# Reshaping a helical minibinder against an XRE-family regulator

The target is the helix-turn-helix domain of a bacterial XRE-family DNA-binding transcriptional regulator. The site is a hydrophobic patch formed by several helices, bordered by polar side chains and a loop. The binder has 82 residues and meets it with two helices.

Target sequence: MDIDIAFASLLRTLREKNGLSQEKLAEKCDLHRTYISLLERGKRQPSLNVLYKLAIGLDISLSNMMSELETKLSDKNENS

Starting binder: MSELEELAELRRELRNAHWYQLIRWFKRLDKLEKKLKKNPGNKKKAEEIRKEIERIFREMIEFEEEFNRKIEELEEKIEALS

Folding the sequences together gives this model.
Amino acid sequence: MDIDIAFASLLRTLREKNGLSQEKLAEKCDLHRTYISLLERGKRQPSLNVLYKLAIGLDISLSNMMSELETKLSDKNENS
Amino acid sequence: MSELEELAELRRELRNAHWYQLIRWFKRLDKLEKKLKKNPGNKKKAEEIRKEIERIFREMIEFEEEFNRKIEELEEKIEALS
């Protein structure tokens, strides 16, 4: 699986879990809505700084976010 | 495969390698943070763990800077062909 796509899916899931639109998440993280859209389409990999901003805005630690991403990738690699 | 398709595949491979490195670092940071909680009274051990965490963050920043340089170069080549 393309990891950018896996992260995009995770980001959308976390955003929707928090009840946030792309615009609201962007405002919360001090990012542009267009940038959030690119991330959720797998067209951009966030910088480390952006990852920290997203984690805060989504109320999740970066460690937990990366653990969830790893889980998505391990399931795909194991032909789940 | 066209040159544009080859550059896009290289971009994907570079991004994937960067993601895997980030996953490994944050997984290790999580383990180190848990060790700090298990050994609250051991000042020598806690200092060793904090130094390791600081070293990991410095390595992450340096790696990200190199990744960003490589990605920017690829994006410029891709745009020139687009």

On the target, I3, F7, L48, L51, L62, M66 and L69 form the patch, with D2, D4, S63, E70 and the Q45–S47 loop around it. Binder W19, in helix 1, spans much of this surface.

Nothing here is measured in a lab: every structure is computed, and each effect is judged from the modelled interface. All swaps are in the binder, and each variant is compared with the baseline, the best design so far.

## Variant 1: R15K

R15, in helix 1, forms a salt bridge with target D4 and hydrogen-bonds to the backbone of target Q45. Lysine is predicted to diminish binding, and the starting design remains the baseline. No reliable pose emerges, suggesting that side-chain shape matters here beyond charge alone.

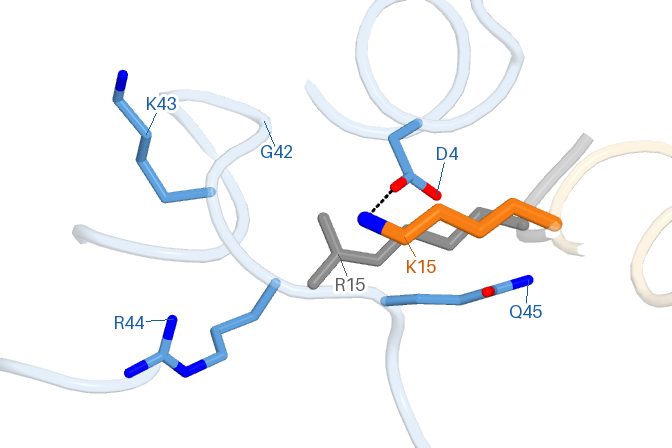
R15K near target D4 and Q45, with the old side chain gray, the new one orange and target residues blue. Throughout, dashed lines are the polar contacts of just the one model drawn; a bond that most other predictions lack is treated as absent in the text.

## Variant 2: R15E, I23W, K27Y

Along helix 1, R15 pairs with target D4, I23 rests on target L69 and E70, and K27 forms a salt bridge with that glutamate. The result is a large predicted loss, with no dependable placement of the binder. Repulsion between E15 and target D4, or crowding by tryptophan, could be responsible.

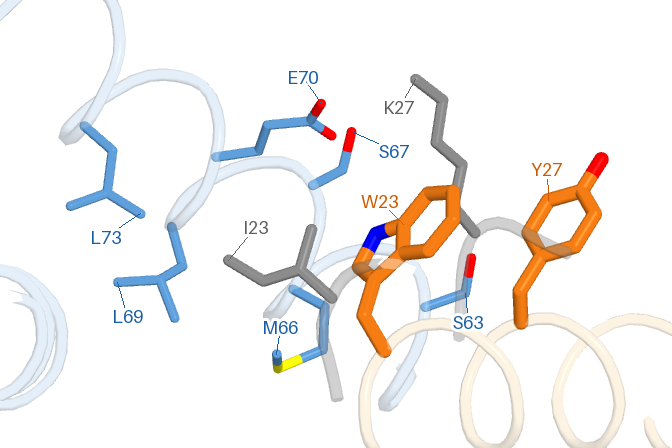
I23W and K27Y near target M66, L69 and E70.

## Variant 3: F26A, K27Y, F57Y, F67Y

F26 lies against target L48, L62 and M66, and K27 pairs with target E70. In helix 2, F57 has no steady partner and F67 touches target Q45. Together the swaps are predicted to boost binding, and this becomes the baseline.

A26 still reaches target L62 and M66. Y27 covers target S63, M66 and E70, hydrogen-bonding to E70 and the S67 backbone. Y67 bonds to target Q45 and binder D30 to target S63, while Y57 stays unengaged. A smaller residue 26 may let these polar groups approach, though no swap earns the credit alone.

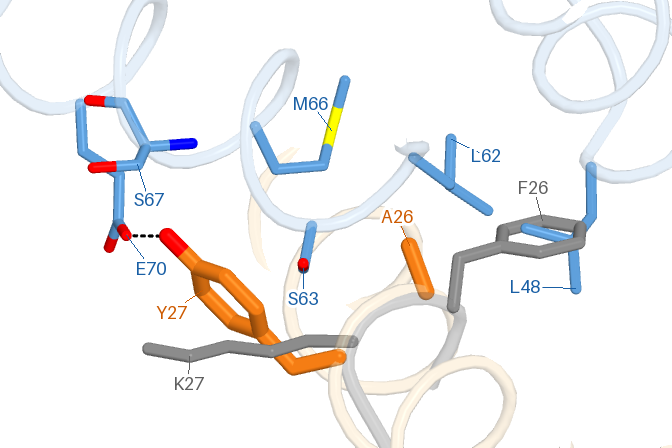
F26A and K27Y near target L62, S63, M66 and E70, with the old binder laid onto the new pose.

## Variant 4: N16Y, H18Y, Y57F

N16 touches target I3 and bonds to the backbone of target M1 and I3. H18 bonds to target Q45, and Y57 has no stable contact. A predicted gain follows, and all three swaps are carried forward.

Y16 keeps the I3 packing and M1 bond. Y18 lies on target Q45 and bonds to the P46 backbone, while F57 reaches target L48. Binder L22 and E33 also engage target P46 and Y52, respectively. Tyrosine probably suits the loop by offering both a flat surface and a hydroxyl.

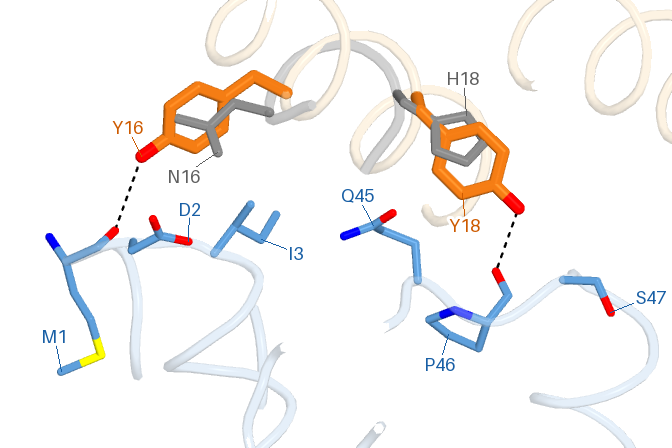
N16Y and H18Y near target M1, I3, Q45 and P46.

## Variant 5: Y16M, Y20W, Y27K, E64M

Y16 bonds to the target M1 backbone, Y20 grazes target L73, Y27 spans target S63 to E70, and E64, in helix 2, bonds to the target L48 backbone. This set is predicted to diminish binding sharply.

W20 gains packing on target E70 and L73, and K27 restores the salt bridge. However, the hydrogen bonds from binder positions 16, 27, 30 and 64 disappear, which probably outweighs those additions.

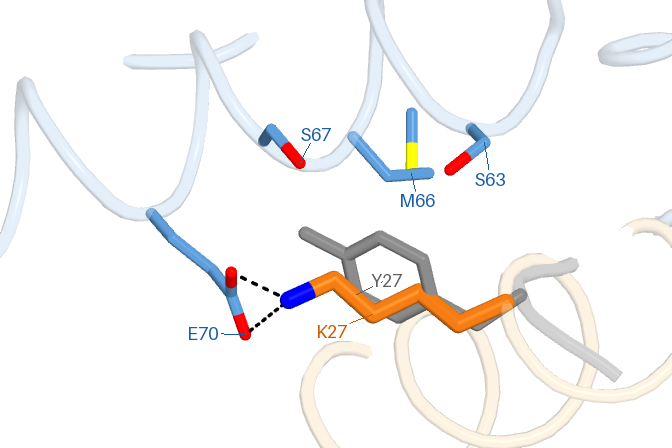
Y27K near target S63, M66, S67 and E70.

## Variant 6: R15I

In this baseline, R15 retains only its salt bridge with target D4. Isoleucine brings a predicted gain and is kept.

I15 packs against target D4 and Q45. Binder W19 moves its hydrogen bond from D4 to Q45 and gains contact with target L51, while binder Y67 loses its Q45 bond. The salt bridge is dispensable here, perhaps because a compact branched neighbor lets the tryptophan settle better.

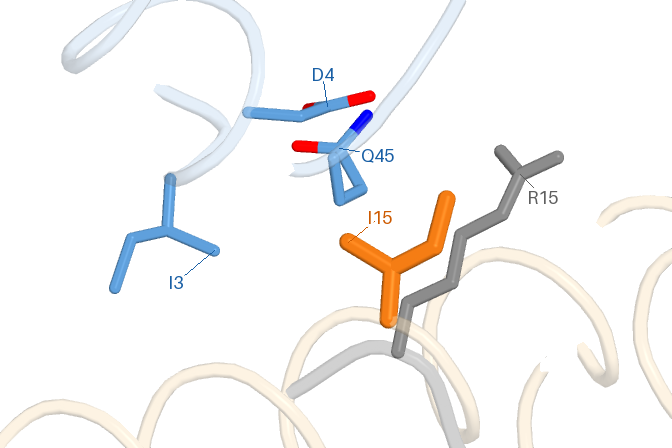
R15I near target I3, D4 and Q45.

## Variant 7: K34H

K34, farther along helix 1, only brushes target S63. Histidine leaves predicted binding about the same and is not kept. It finds no lasting partner, as expected at the interface's edge.

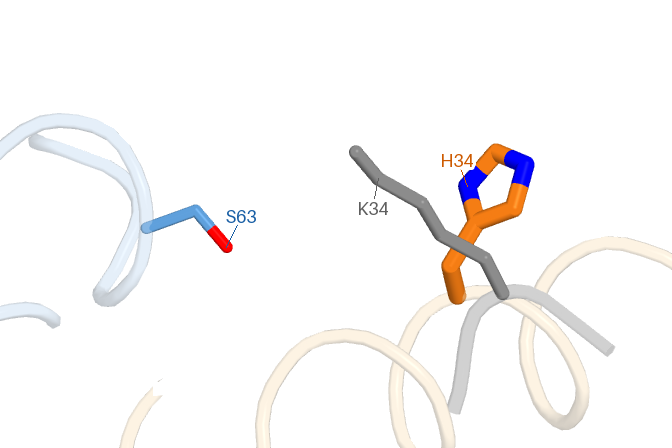
K34H near target S63.

## Variant 8: K34E

This swap reverses the charge at the same marginal contact with target S63. Again there is no clear predicted change, so K34 stays. E34 makes no steady contact, suggesting that charge matters little here.

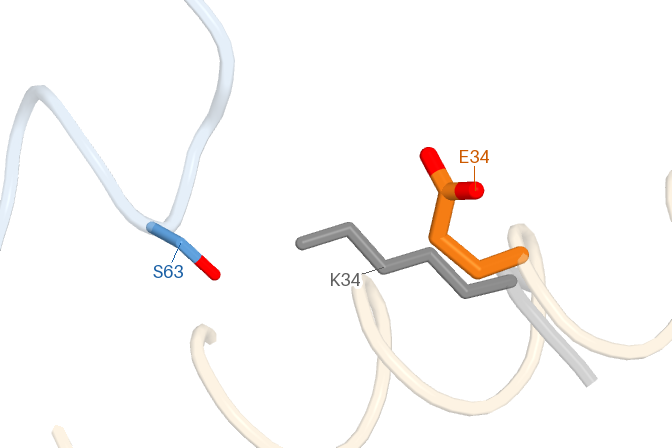
K34E near target S63.

## Variant 9: Y18F, D30Q, E64N

All three old side chains make hydrogen bonds to the target: Y18 to the P46 backbone, D30 to S63 and E64 to the L48 backbone. Replacing them gives a predicted loss.

The pose shifts. F18 now touches target L51, Q30 bonds to target N64 and S67, and binder N64 packs on target L48. Binder L22 leaves target L48 and L51 for M66. The original bonds may have held the helices in register.

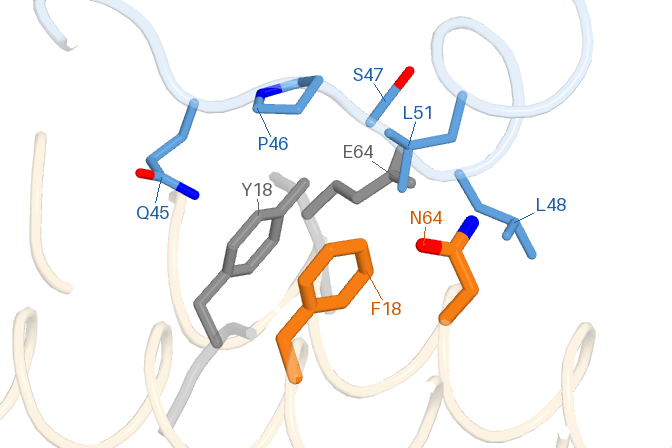
Y18F and E64N near target Q45, P46, L48 and L51.

## Variant 10: R12W, Y18Q, Y27E, I56M

R12 and I56 lightly touch target D2 and L48, respectively, while Y18 holds the target loop and Y27 bonds to target S67 and E70. The predicted loss is large.

W12 packs on target D2 and M56 has no steady contact. Q18 bonds to target Q45 but misses the P46 backbone. E27 puts a negative charge beside target E70, so repulsion plausibly compounds the loss of both tyrosines.

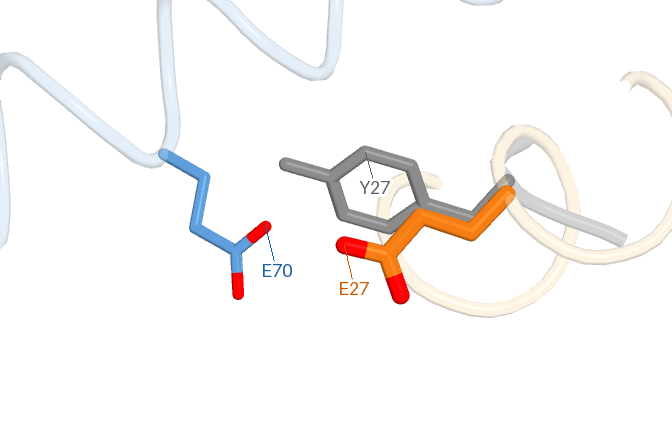
Y27E near target E70, with the old binder laid onto the new pose.

## Variant 11: Y18D, K34I, M60F, E64G

Y18 and E64 bond to the target backbone at P46 and L48, M60 rests on target L48, and K34 skims target S63. These swaps are predicted to diminish binding greatly.

D18 bonds to target Q45 and F60 covers target S47 and L48, but I34 and G64 make no stable contact. Both backbone bonds vanish, and binder W19 loses target L51. Glycine may also weaken helix 2.

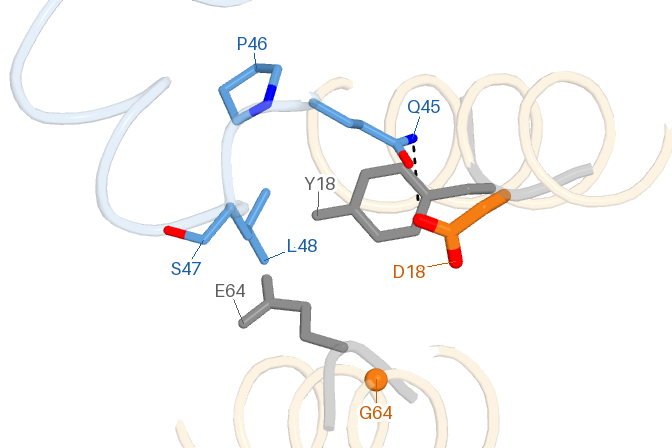
Y18D and E64G near target Q45, P46, S47 and L48.

## Variant 12: R11N, E33F, F57V, Y67Q

E33 lies against target Y52 and F57 against target L48. R11 grazes target D4 and G42, and Y67 grazes target Q45. A large predicted loss results.

F33 keeps the Y52 contact, but the other new residues have no steady partners, and binder W19 loses target L51. Valine is probably too short to cover L48, though its share is unknown.

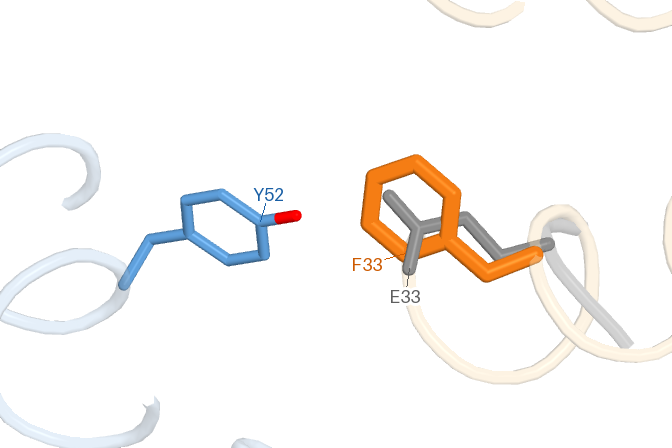
E33F near target Y52.

## Variant 13: I23P

I23 sits in the middle of helix 1, against target M66 and L69. Proline is predicted to diminish binding severely, and no trustworthy pose remains. Lacking a backbone NH, it likely distorts the helix that carries most of the interface.

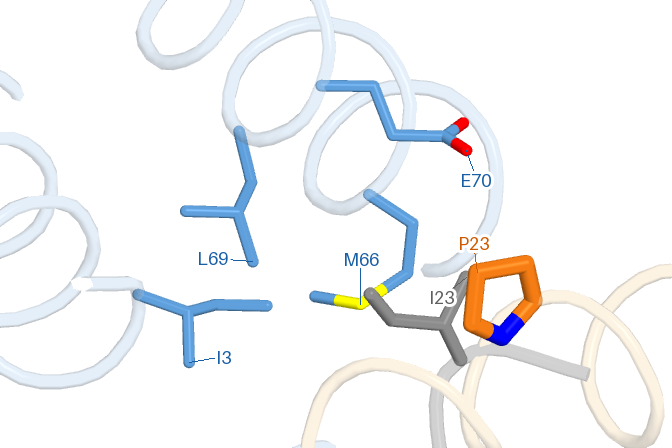
I23P near target M66, L69 and E70, with the variant laid onto the earlier design's pose.

## Variant 14: A26F

A26 touches target M66. Restoring the original phenylalanine produces a large predicted loss. The ring reaches target L51, Y52, L62 and M66, while binder L22 loses L51. Despite its wider contact, it may wedge into a space too tight for it.

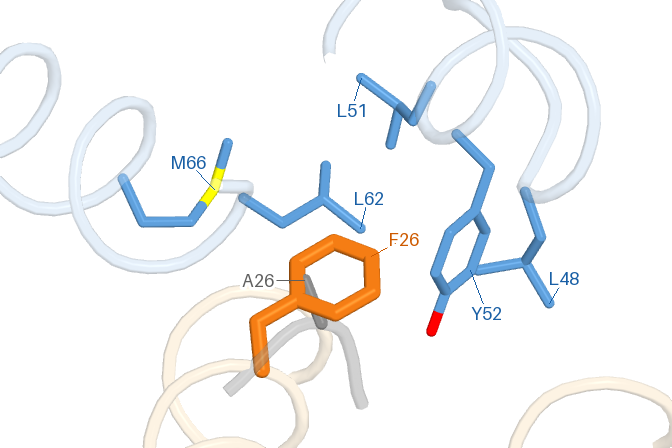
A26F near target L51, Y52, L62 and M66.

## Variant 15: I23T

I23 contacts target M66 and L69. With threonine, predicted binding holds roughly steady, and the baseline stands. T23 keeps M66 but loses L69, while binder R12, L29 and D30 pick up contacts. Its similar branched shape may be sufficient.

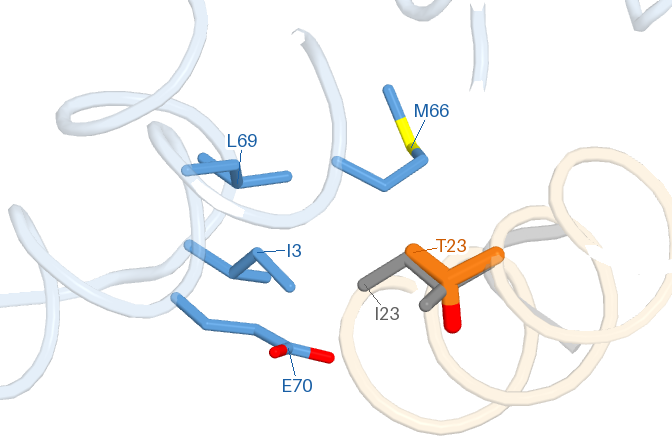
I23T near target M66 and L69.

## Variant 16: M60A

M60, in helix 2, packs against target L48. Alanine is predicted to boost binding and joins the baseline. A60 still touches L48, binder F57 gains target Y52, and binder R12 gains target D2. Trimming the side chain may let helix 2 sit more snugly.

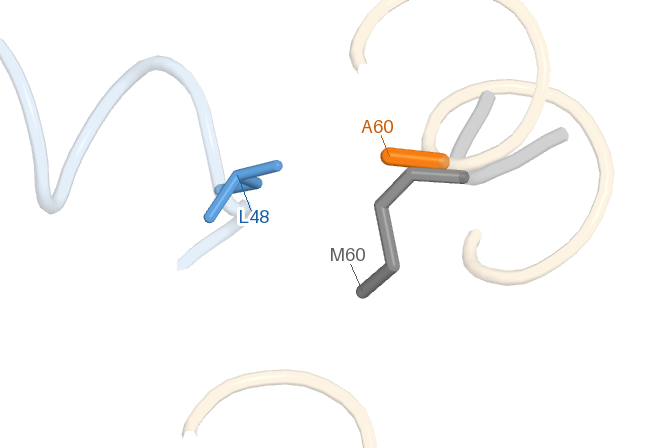
M60A near target L48.

## Variant 17: R12Q

R12 rests against target D2. Glutamine makes little predicted difference and is not adopted. It keeps that contact and adds a hydrogen bond to target D4, perhaps too exposed to water to count for much.

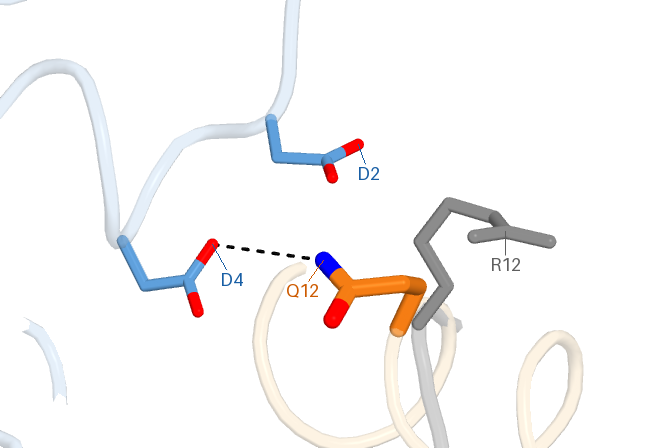
R12Q near target D2 and D4.

## Variant 18: A26F

With A60 in place, A26 touches target L62 and M66. Phenylalanine again gives a predicted loss, though a smaller one. F26 contacts target L48, L51, L62 and M66, and binder R12 loses target D2. Crowding remains the likely reason, so alanine stays.

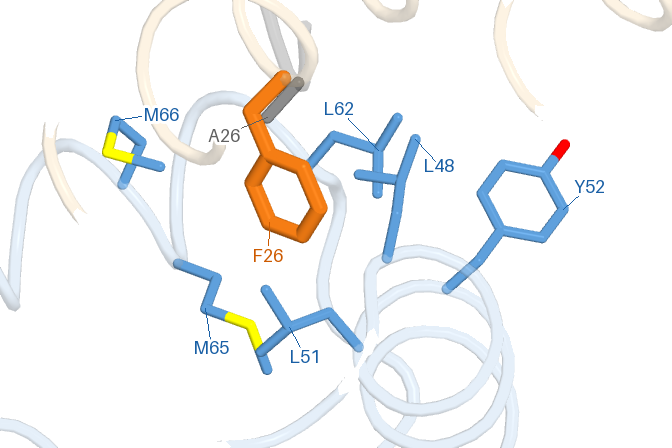
A26F near target L48, L51, L62 and M66.

## The resulting design

Variant 16 is the best overall, with a confidently modelled interface and a large predicted gain over the start. It carries R15I, N16Y, H18Y, F26A, K27Y, M60A and F67Y.

Final binder: MSELEELAELRRELIYAYWYQLIRWAYRLDKLEKKLKKNPGNKKKAEEIRKEIERIFREAIEFEEEYNRKIEELEEKIEALS

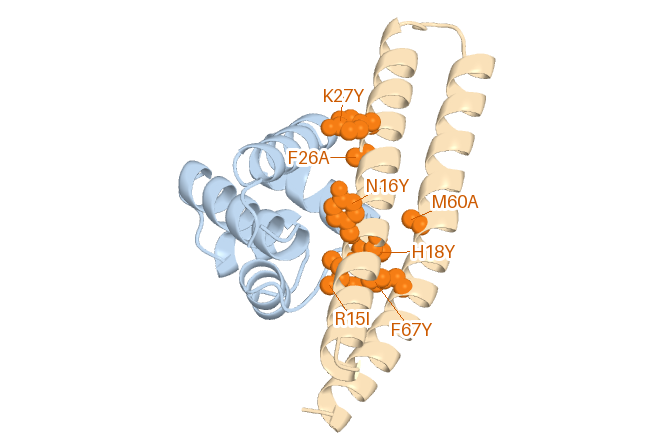
The final complex, with the target pale blue, the binder pale orange and side chains that differ from the start as orange spheres.

## What this target wants

The predictions favor a close-fitting hydrophobic center. Binder W19, never swapped, spans target I3, F7, P46, L51, M66 and L69. Binder L22, W25, L29 and F57 surround target L48. Single swaps support isoleucine at binder position 15 and alanine at 26 and 60, while position 23 accepts isoleucine or threonine.

Around that center, the favored designs hydrogen-bond to the target: Y18 to the P46 backbone, Y27 to E70 and the S67 backbone, D30 to S63, and E64 to the L48 backbone. These residues were only changed in groups, so their individual worth is uncertain. Binder positions 12 and 34 appear tolerant.

The predictions argue against bulk at binder position 26, proline at 23, lysine at 15 and, less certainly, acidic side chains facing target D4 or E70.